# Tuning a nanobody against a RelE/StbE toxin

The target was a RelE/StbE family mRNA interferase from Leptolyngbyaceae, the toxin of a type II toxin-antitoxin system. The binding site was a mostly helical face with a neighbouring strand, offering both hydrophobic and charged side chains.

Target sequence: MAYRVEFKTEALAEIERLSPTNQERVLRKIRWLGDHFEQLTPQALTGNLSGLFKLRIGDYRSLYSFNDETELITIHRIGHRSGIYL

Starting nanobody: DVQLQASGGGSVQAGGSLRLSCVASQNFLDFSLLGWYRQVPGSQRERVALIFGSFKIAAGSVEGRFTISRDNAKNSIYLQMNNLKPEDSAVYYCRAKGDKSYWGQGTQVTVSS

This is the structural model for those sequences.
Amino acid sequence: MAYRVEFKTEALAEIERLSPTNQERVLRKIRWLGDHFEQLTPQALTGNLSGLFKLRIGDYRSLYSFNDETELITIHRIGHRSGIYL
Amino acid sequence: DVQLQASGGGSVQAGGSLRLSCVASQNFLDFSLLGWYRQVPGSQRERVALIFGSFKIAAGSVEGRFTISRDNAKNSIYLQMNNLKPEDSAVYYCRAKGDKSYWGQGTQVTVSS
């Protein structure tokens, strides 16, 4: 069963700044996350990012939260692994 | 250069509907992002609705009321605007982005109470 995906404004801006190739890769993986979420074990973050989860997309990461009652994934951040956890 | 022409604006009473159109001079398949933005004088241009890969995204303030669509055969995108409110009054701009970003010249929407 597919979860719906929404994007916070900050995440949309971050995606808009990516190259067209990286935008396509990122959006395809996020679609996959929504489509397969019931069968996945979310990878939780720790520390000051506790409450968020990560999706690995090559050298990029997407930070997200989810709500099982509404079947909704919310994308909070998208960026390069070297800087996104700051 | 890509040219975008926006149309369909006008004046309506609150609760009314409008449909905006944006026609591109070349194939929309070359663009990773298509969408509508709006701007009130003195404010920043804000996102309204986007087509973005396989996603359609609407700003929370228009969710459920505005629907973006595309027609590849006509190189066009549309914004169906229902249950319009005075707060929706703005100049609406269409956008197509690939490596570069192209903007329409805008169409005015005015909603009176």

Residues are numbered sequentially along each chain, not by an antibody scheme. All structures and effects described here are computed predictions, and none has been checked by experiment. Each candidate was built on the best design so far, called the current lead, and compared with it.

## The CDR1 contact and the CDR2 aromatic

The first candidate carried S32H in the binder's CDR1, where serine had hydrogen-bonded to the target's Q23. Its predicted affinity was lower than that of the starting design, which stayed the lead. No reliable pose emerged, so one can only infer that the ring was too bulky or badly angled for this polar contact.

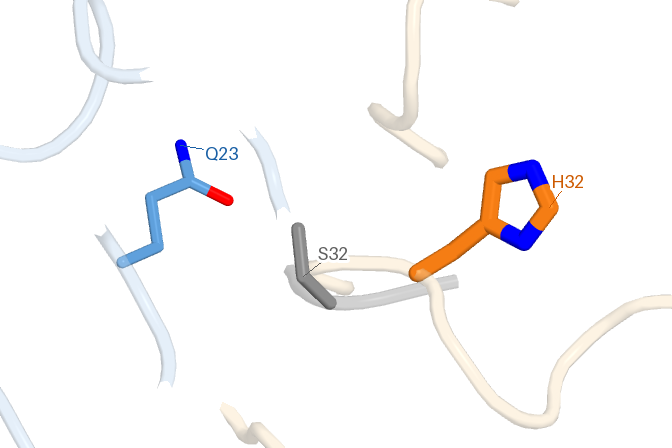
S32H near Q23, with the old side chain in gray, the new one in orange and target residues in blue. These views use one predicted model apiece and draw its polar contacts as dashes; the description keeps to bonds found in a majority of the models.

Next came F55R in CDR2. The phenylalanine had rested against the target's V5, F7, L27, I30 and R31. This variant's computed affinity also seemed weaker than the lead's, and its placement was uncertain. Arginine probably suited the site poorly, bringing charge to a largely hydrophobic patch and a like charge close to R31.

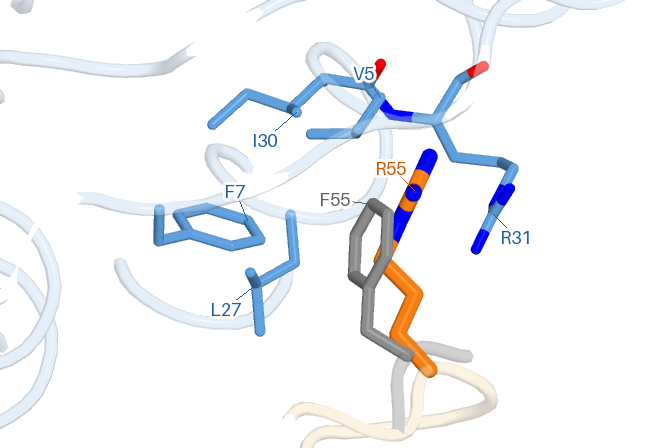
F55R, overlaid on the earlier design's pose, with the target's V5, F7, L27, I30 and R31.

## CDR3 and the hydrophobic patch

The swap D99Y replaced a CDR3 aspartate that only grazed the target's P20. It was predicted to stabilize binding, and the candidate became the current lead. The tyrosine packed against P20. Aromatic rings pair well with proline, so the benefit plausibly came from covering a surface that the short, charged aspartate had left unused.

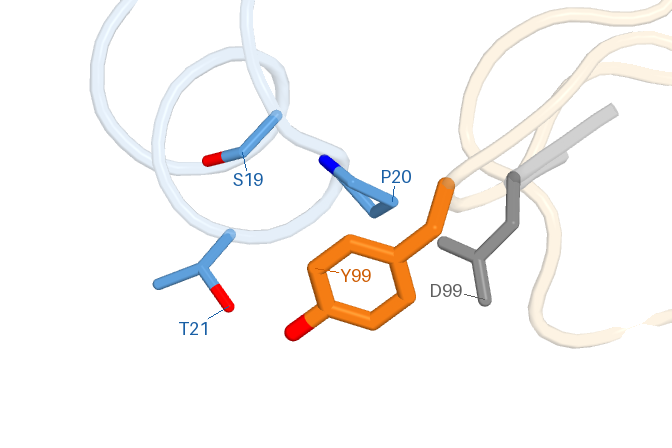
D99Y beside the target's S19, P20 and T21.

F55Q put glutamine in place of the ring lying on the target's V5, F7, L27, I30 and R31. The variant was expected to associate far less readily than the lead and was dropped. It could not be positioned with confidence. Since glutamine is neutral, charge alone was unlikely to explain the trouble at this position: both replacements had removed a broad, nonpolar surface.

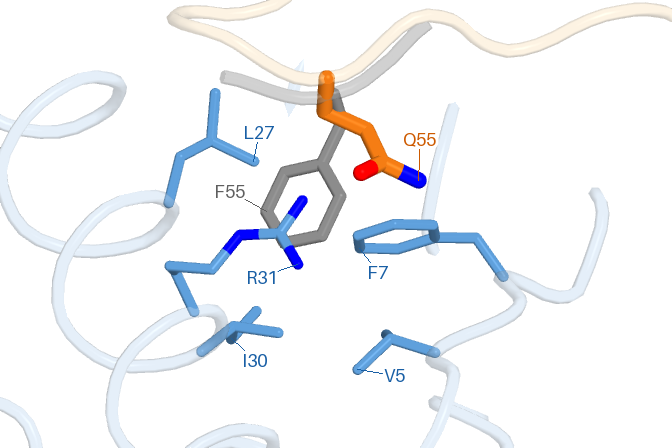
F55Q, superimposed on the earlier design's pose, with the target's V5, F7, L27, I30 and R31.

## CDR2 along the helix

G53L added a side chain where the binder's glycine had scarcely reached the target's L27. The result was a predicted affinity gain and a new lead. Leucine packed on the target's E24 and L27, probably filling vacant space. Its neighbours adjusted: the binder's F52 gained contact with Q23 and lost L12, while S54 gave up a hydrogen bond to R31.

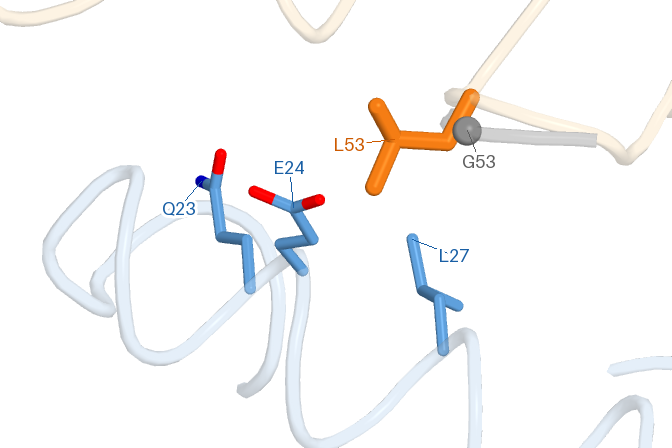
G53L with the target's Q23, E24 and L27.

S54V changed the adjacent serine, which still had a backbone hydrogen bond with the target's R31. This candidate was modelled to bind more tightly and took over as lead. Valine packed against R31, whose long aliphatic stem can serve as a nonpolar surface, and the binder's L53 now reached Q23. That packing apparently outweighed the loss of a salt bridge between the binder's R47 and the target's E16.

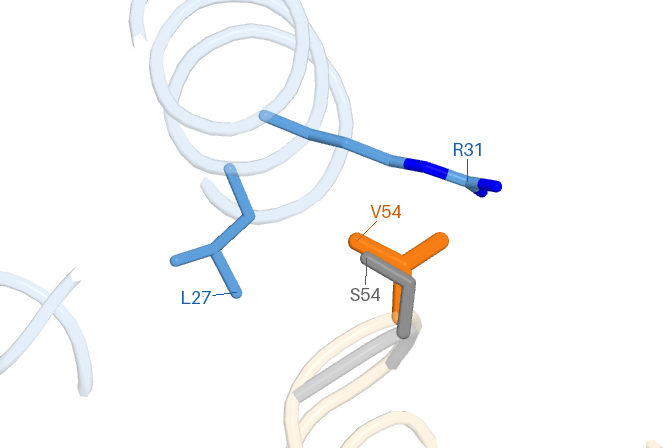
S54V next to the target's L27 and R31.

L53S then shortened the leucine that lay against the target's Q23, E24 and L27. Predicted affinity was higher, so the swap was carried forward. Serine kept contact with L27 and formed a hydrogen bond to E24. Leucine had improved on glycine, but a small hydroxyl group seemed an even better partner for the acidic side chain.

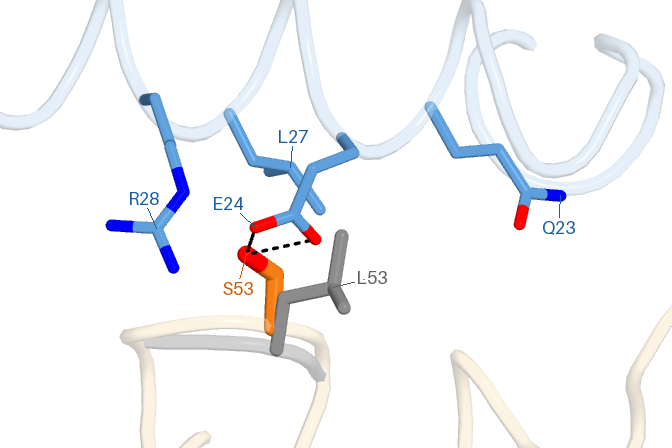
L53S among the target's Q23, E24, L27 and R28.

## The patch, the helix and the framework edge

One candidate combined F55Y with K97R. The binder's F55 had covered the target's V5, F7, L27, I30 and R31, whereas K97 in CDR3 only brushed E16 and Q23. Computed affinity appeared far weaker than the lead's, and neither swap was kept. There was no dependable pose. Burying a tyrosine hydroxyl in the patch could have been costly, but the arginine's effect could not be separated from it.

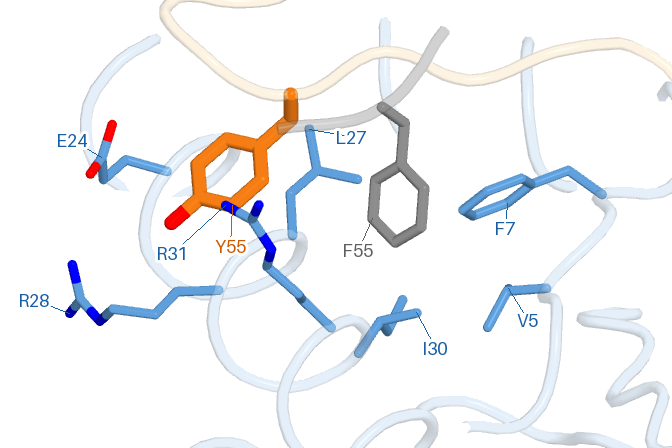
F55Y with the target's V5, F7, E24, L27, R28, I30 and R31.

S53D replaced the serine that hydrogen-bonded to the target's E24 and packed on L27. The prediction was strongly destabilizing for binding, and the lead stood. With no trustworthy pose to inspect, the likeliest explanation was that a hydrogen-bond donor had become a negative charge facing E24, itself negative.

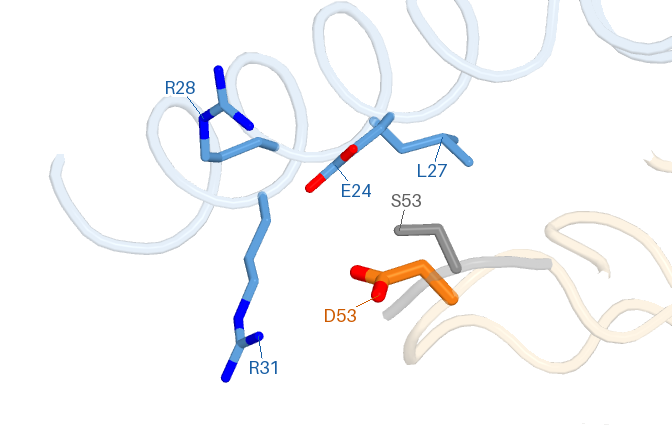
S53D near the target's E24, L27, R28 and R31.

I57A trimmed a CDR2 isoleucine that packed on the target's F7 and L12. The variant was expected to associate about as readily as the lead, which was retained. Alanine kept L12 but lost F7. Elsewhere, the binder's F52 lost contact with Q23, and S53 lost its hydrogen bond to E24. In exchange, the binder's S32 packed on P20, while framework residues Y37 and L50 engaged E16 by a hydrogen bond and by packing, respectively. These shifts may have cancelled out.

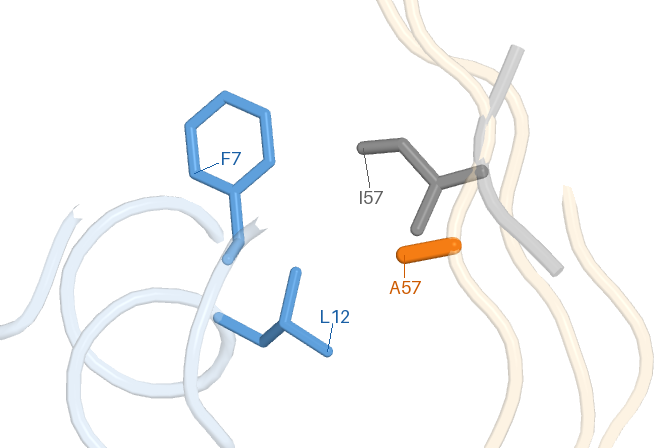
I57A beside the target's F7 and L12.

## Small side chains facing the helix

S32D placed aspartate where the binder's serine hydrogen-bonded to the target's Q23. It brought a large predicted loss of affinity and was discarded. The complex could not be modelled confidently. Aspartate is compact, so bulk was probably not the only constraint here: it also carries a charge that is costly to bury, and its side chain cannot donate a hydrogen bond.

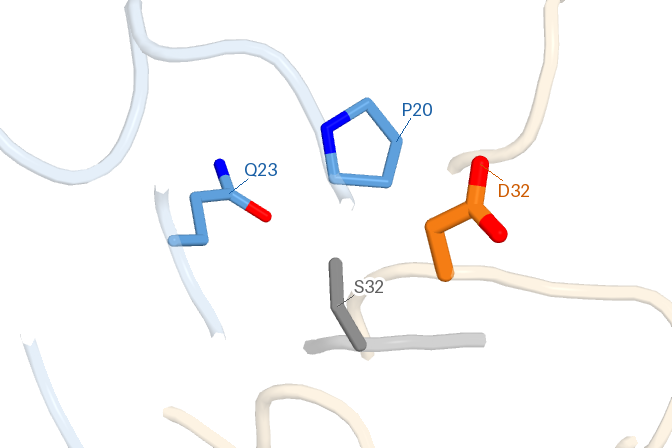
S32D with the target's P20 and Q23.

S53T added a methyl group to the serine that bonded to the target's E24 and lay on L27. This variant was computed to bind less tightly, leaving the lead unchanged. Threonine made only glancing contact with E24 and R28. New contacts from the binder's S32 to P20, Y37 to E16 and V54 to L27 did not compensate. Because the larger leucine had fitted here, branching close to the backbone was a likelier cause than size alone.

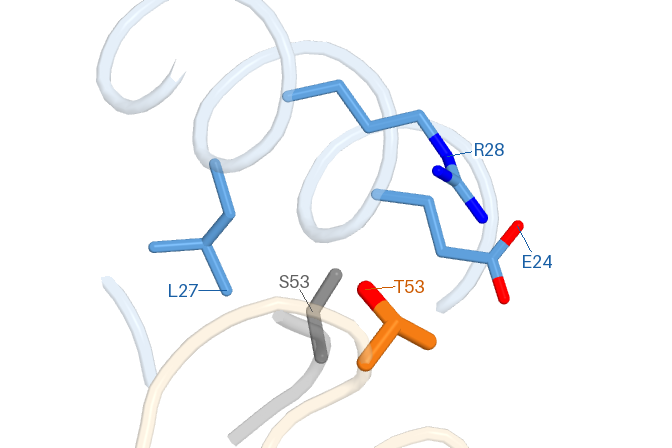
S53T near the target's E24, L27 and R28.

V54H exchanged a valine that by then packed on both R28 and R31 of the target. Predicted affinity was much lower, and valine stayed. Histidine hardly touched R31, and the binder's S53 lost its packing on L27, although Y37 gained a hydrogen bond to E16 and R47 packed on A13 and E16. The polar ring probably could not nestle against the arginine stems as valine did, a fit that serine had also lacked.

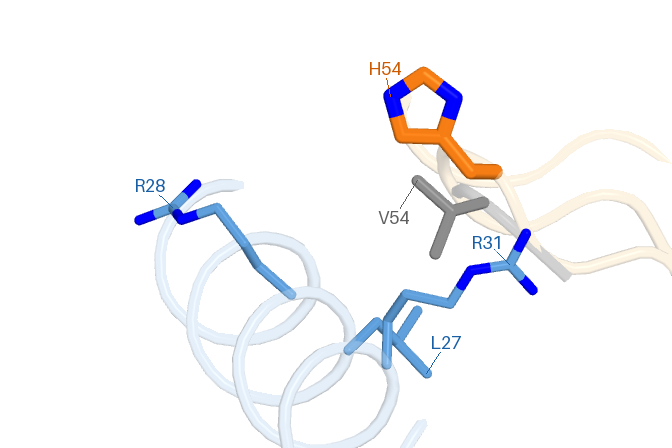
V54H with the target's L27, R28 and R31.

## Paired swaps across the loops

F55M was tried together with K97Y. In the lead, the binder's F55 sat on the target's V5, F7, L27, I30 and R31, and K97 made slight contact with E16 and Q23. The pair's modelled affinity seemed far weaker, so it was set aside. No convincing pose was found. Methionine is hydrophobic but flexible and may not have matched a flat ring, though the tyrosine could also have been responsible.

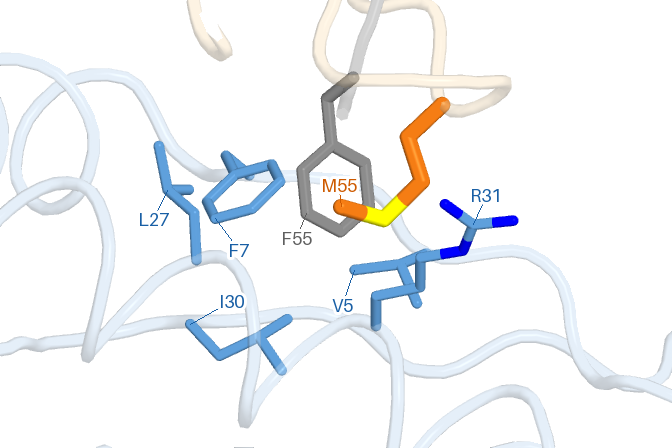
F55M among the target's V5, F7, L27, I30 and R31.

Another candidate paired S32N with G98E. The binder's serine had hydrogen-bonded to the target's Q23, and its CDR3 glycine had just skimmed P20. Together the swaps were predicted to stabilize binding, making this the current lead. Asparagine kept a hydrogen bond to Q23 and added one to the backbone of P20, while glutamate packed on P20. A compact, neutral amide plausibly offered what histidine and aspartate had not, but neither swap was tested alone, so the credit belonged to the pair.

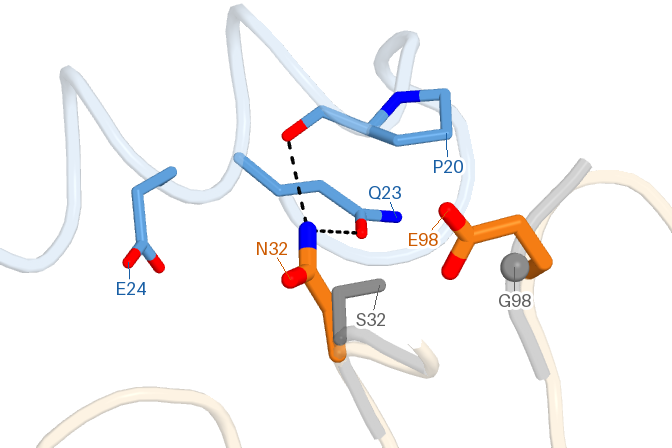
S32N and G98E with the target's P20, Q23 and E24.

L33H was combined with F55M. The CDR1 leucine had packed on the target's E16, and the phenylalanine on V5, F7, L27, I30 and R31. The candidate was expected to associate far less readily and was not adopted. Its pose was again unresolved. Both methionine candidates had fared badly with different partner swaps, which cast suspicion on the loss of F55 without proving it the cause.

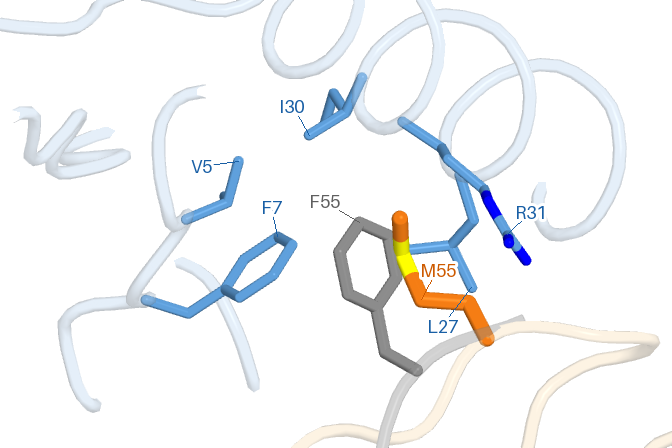
F55M against the target's V5, F7, L27, I30 and R31.

## The whole interface

The best design overall was the S32N and G98E candidate, which had inherited G53S (by way of leucine), S54V and D99Y. Its predicted binding was far better than the starting design's, with a confidently modelled interface.

Final nanobody: DVQLQASGGGSVQAGGSLRLSCVASQNFLDFNLLGWYRQVPGSQRERVALIFSVFKIAAGSVEGRFTISRDNAKNSIYLQMNNLKPEDSAVYYCRAKEYKSYWGQGTQVTVSS

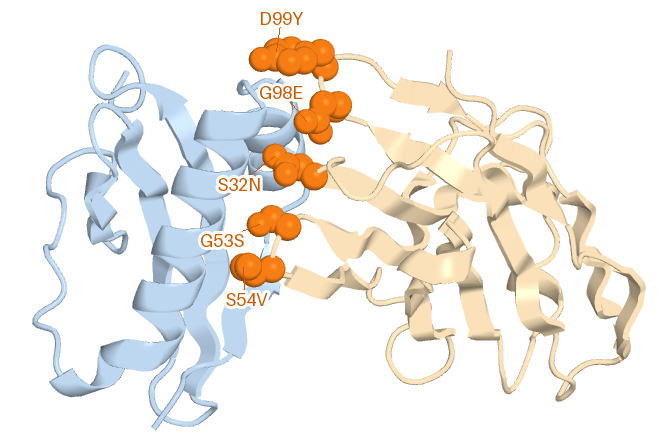
The final complex, with the target in pale blue, the binder in pale orange and the side chains that differ from the start as orange spheres.

## What this target wants from a binder

The predictions favored phenylalanine at binder position 55, covering the target's hydrophobic patch around V5, F7, L27 and I30. Every candidate lacking it fared worse, although tyrosine and methionine appeared only in paired swaps. Beside it, they favored serine at 53 to bond with the target's E24, and compact, nonpolar valine at 54 against R28 and R31. Position 57 tolerated a smaller side chain.

Around the target's P20 and Q23, the models favored tyrosine at binder position 99, plus asparagine at 32 and glutamate at 98 as a pair. The binder's F52 and R47 supplied further packing, while L33, the R95 salt bridge and a hydrogen bond from K97 held the target's E16. None of those residues was varied alone.

The swaps to avoid, by these predictions, were polar or charged replacements at binder position 55, aspartate at 32 or 53, histidine at 32 or 54, and threonine at 53.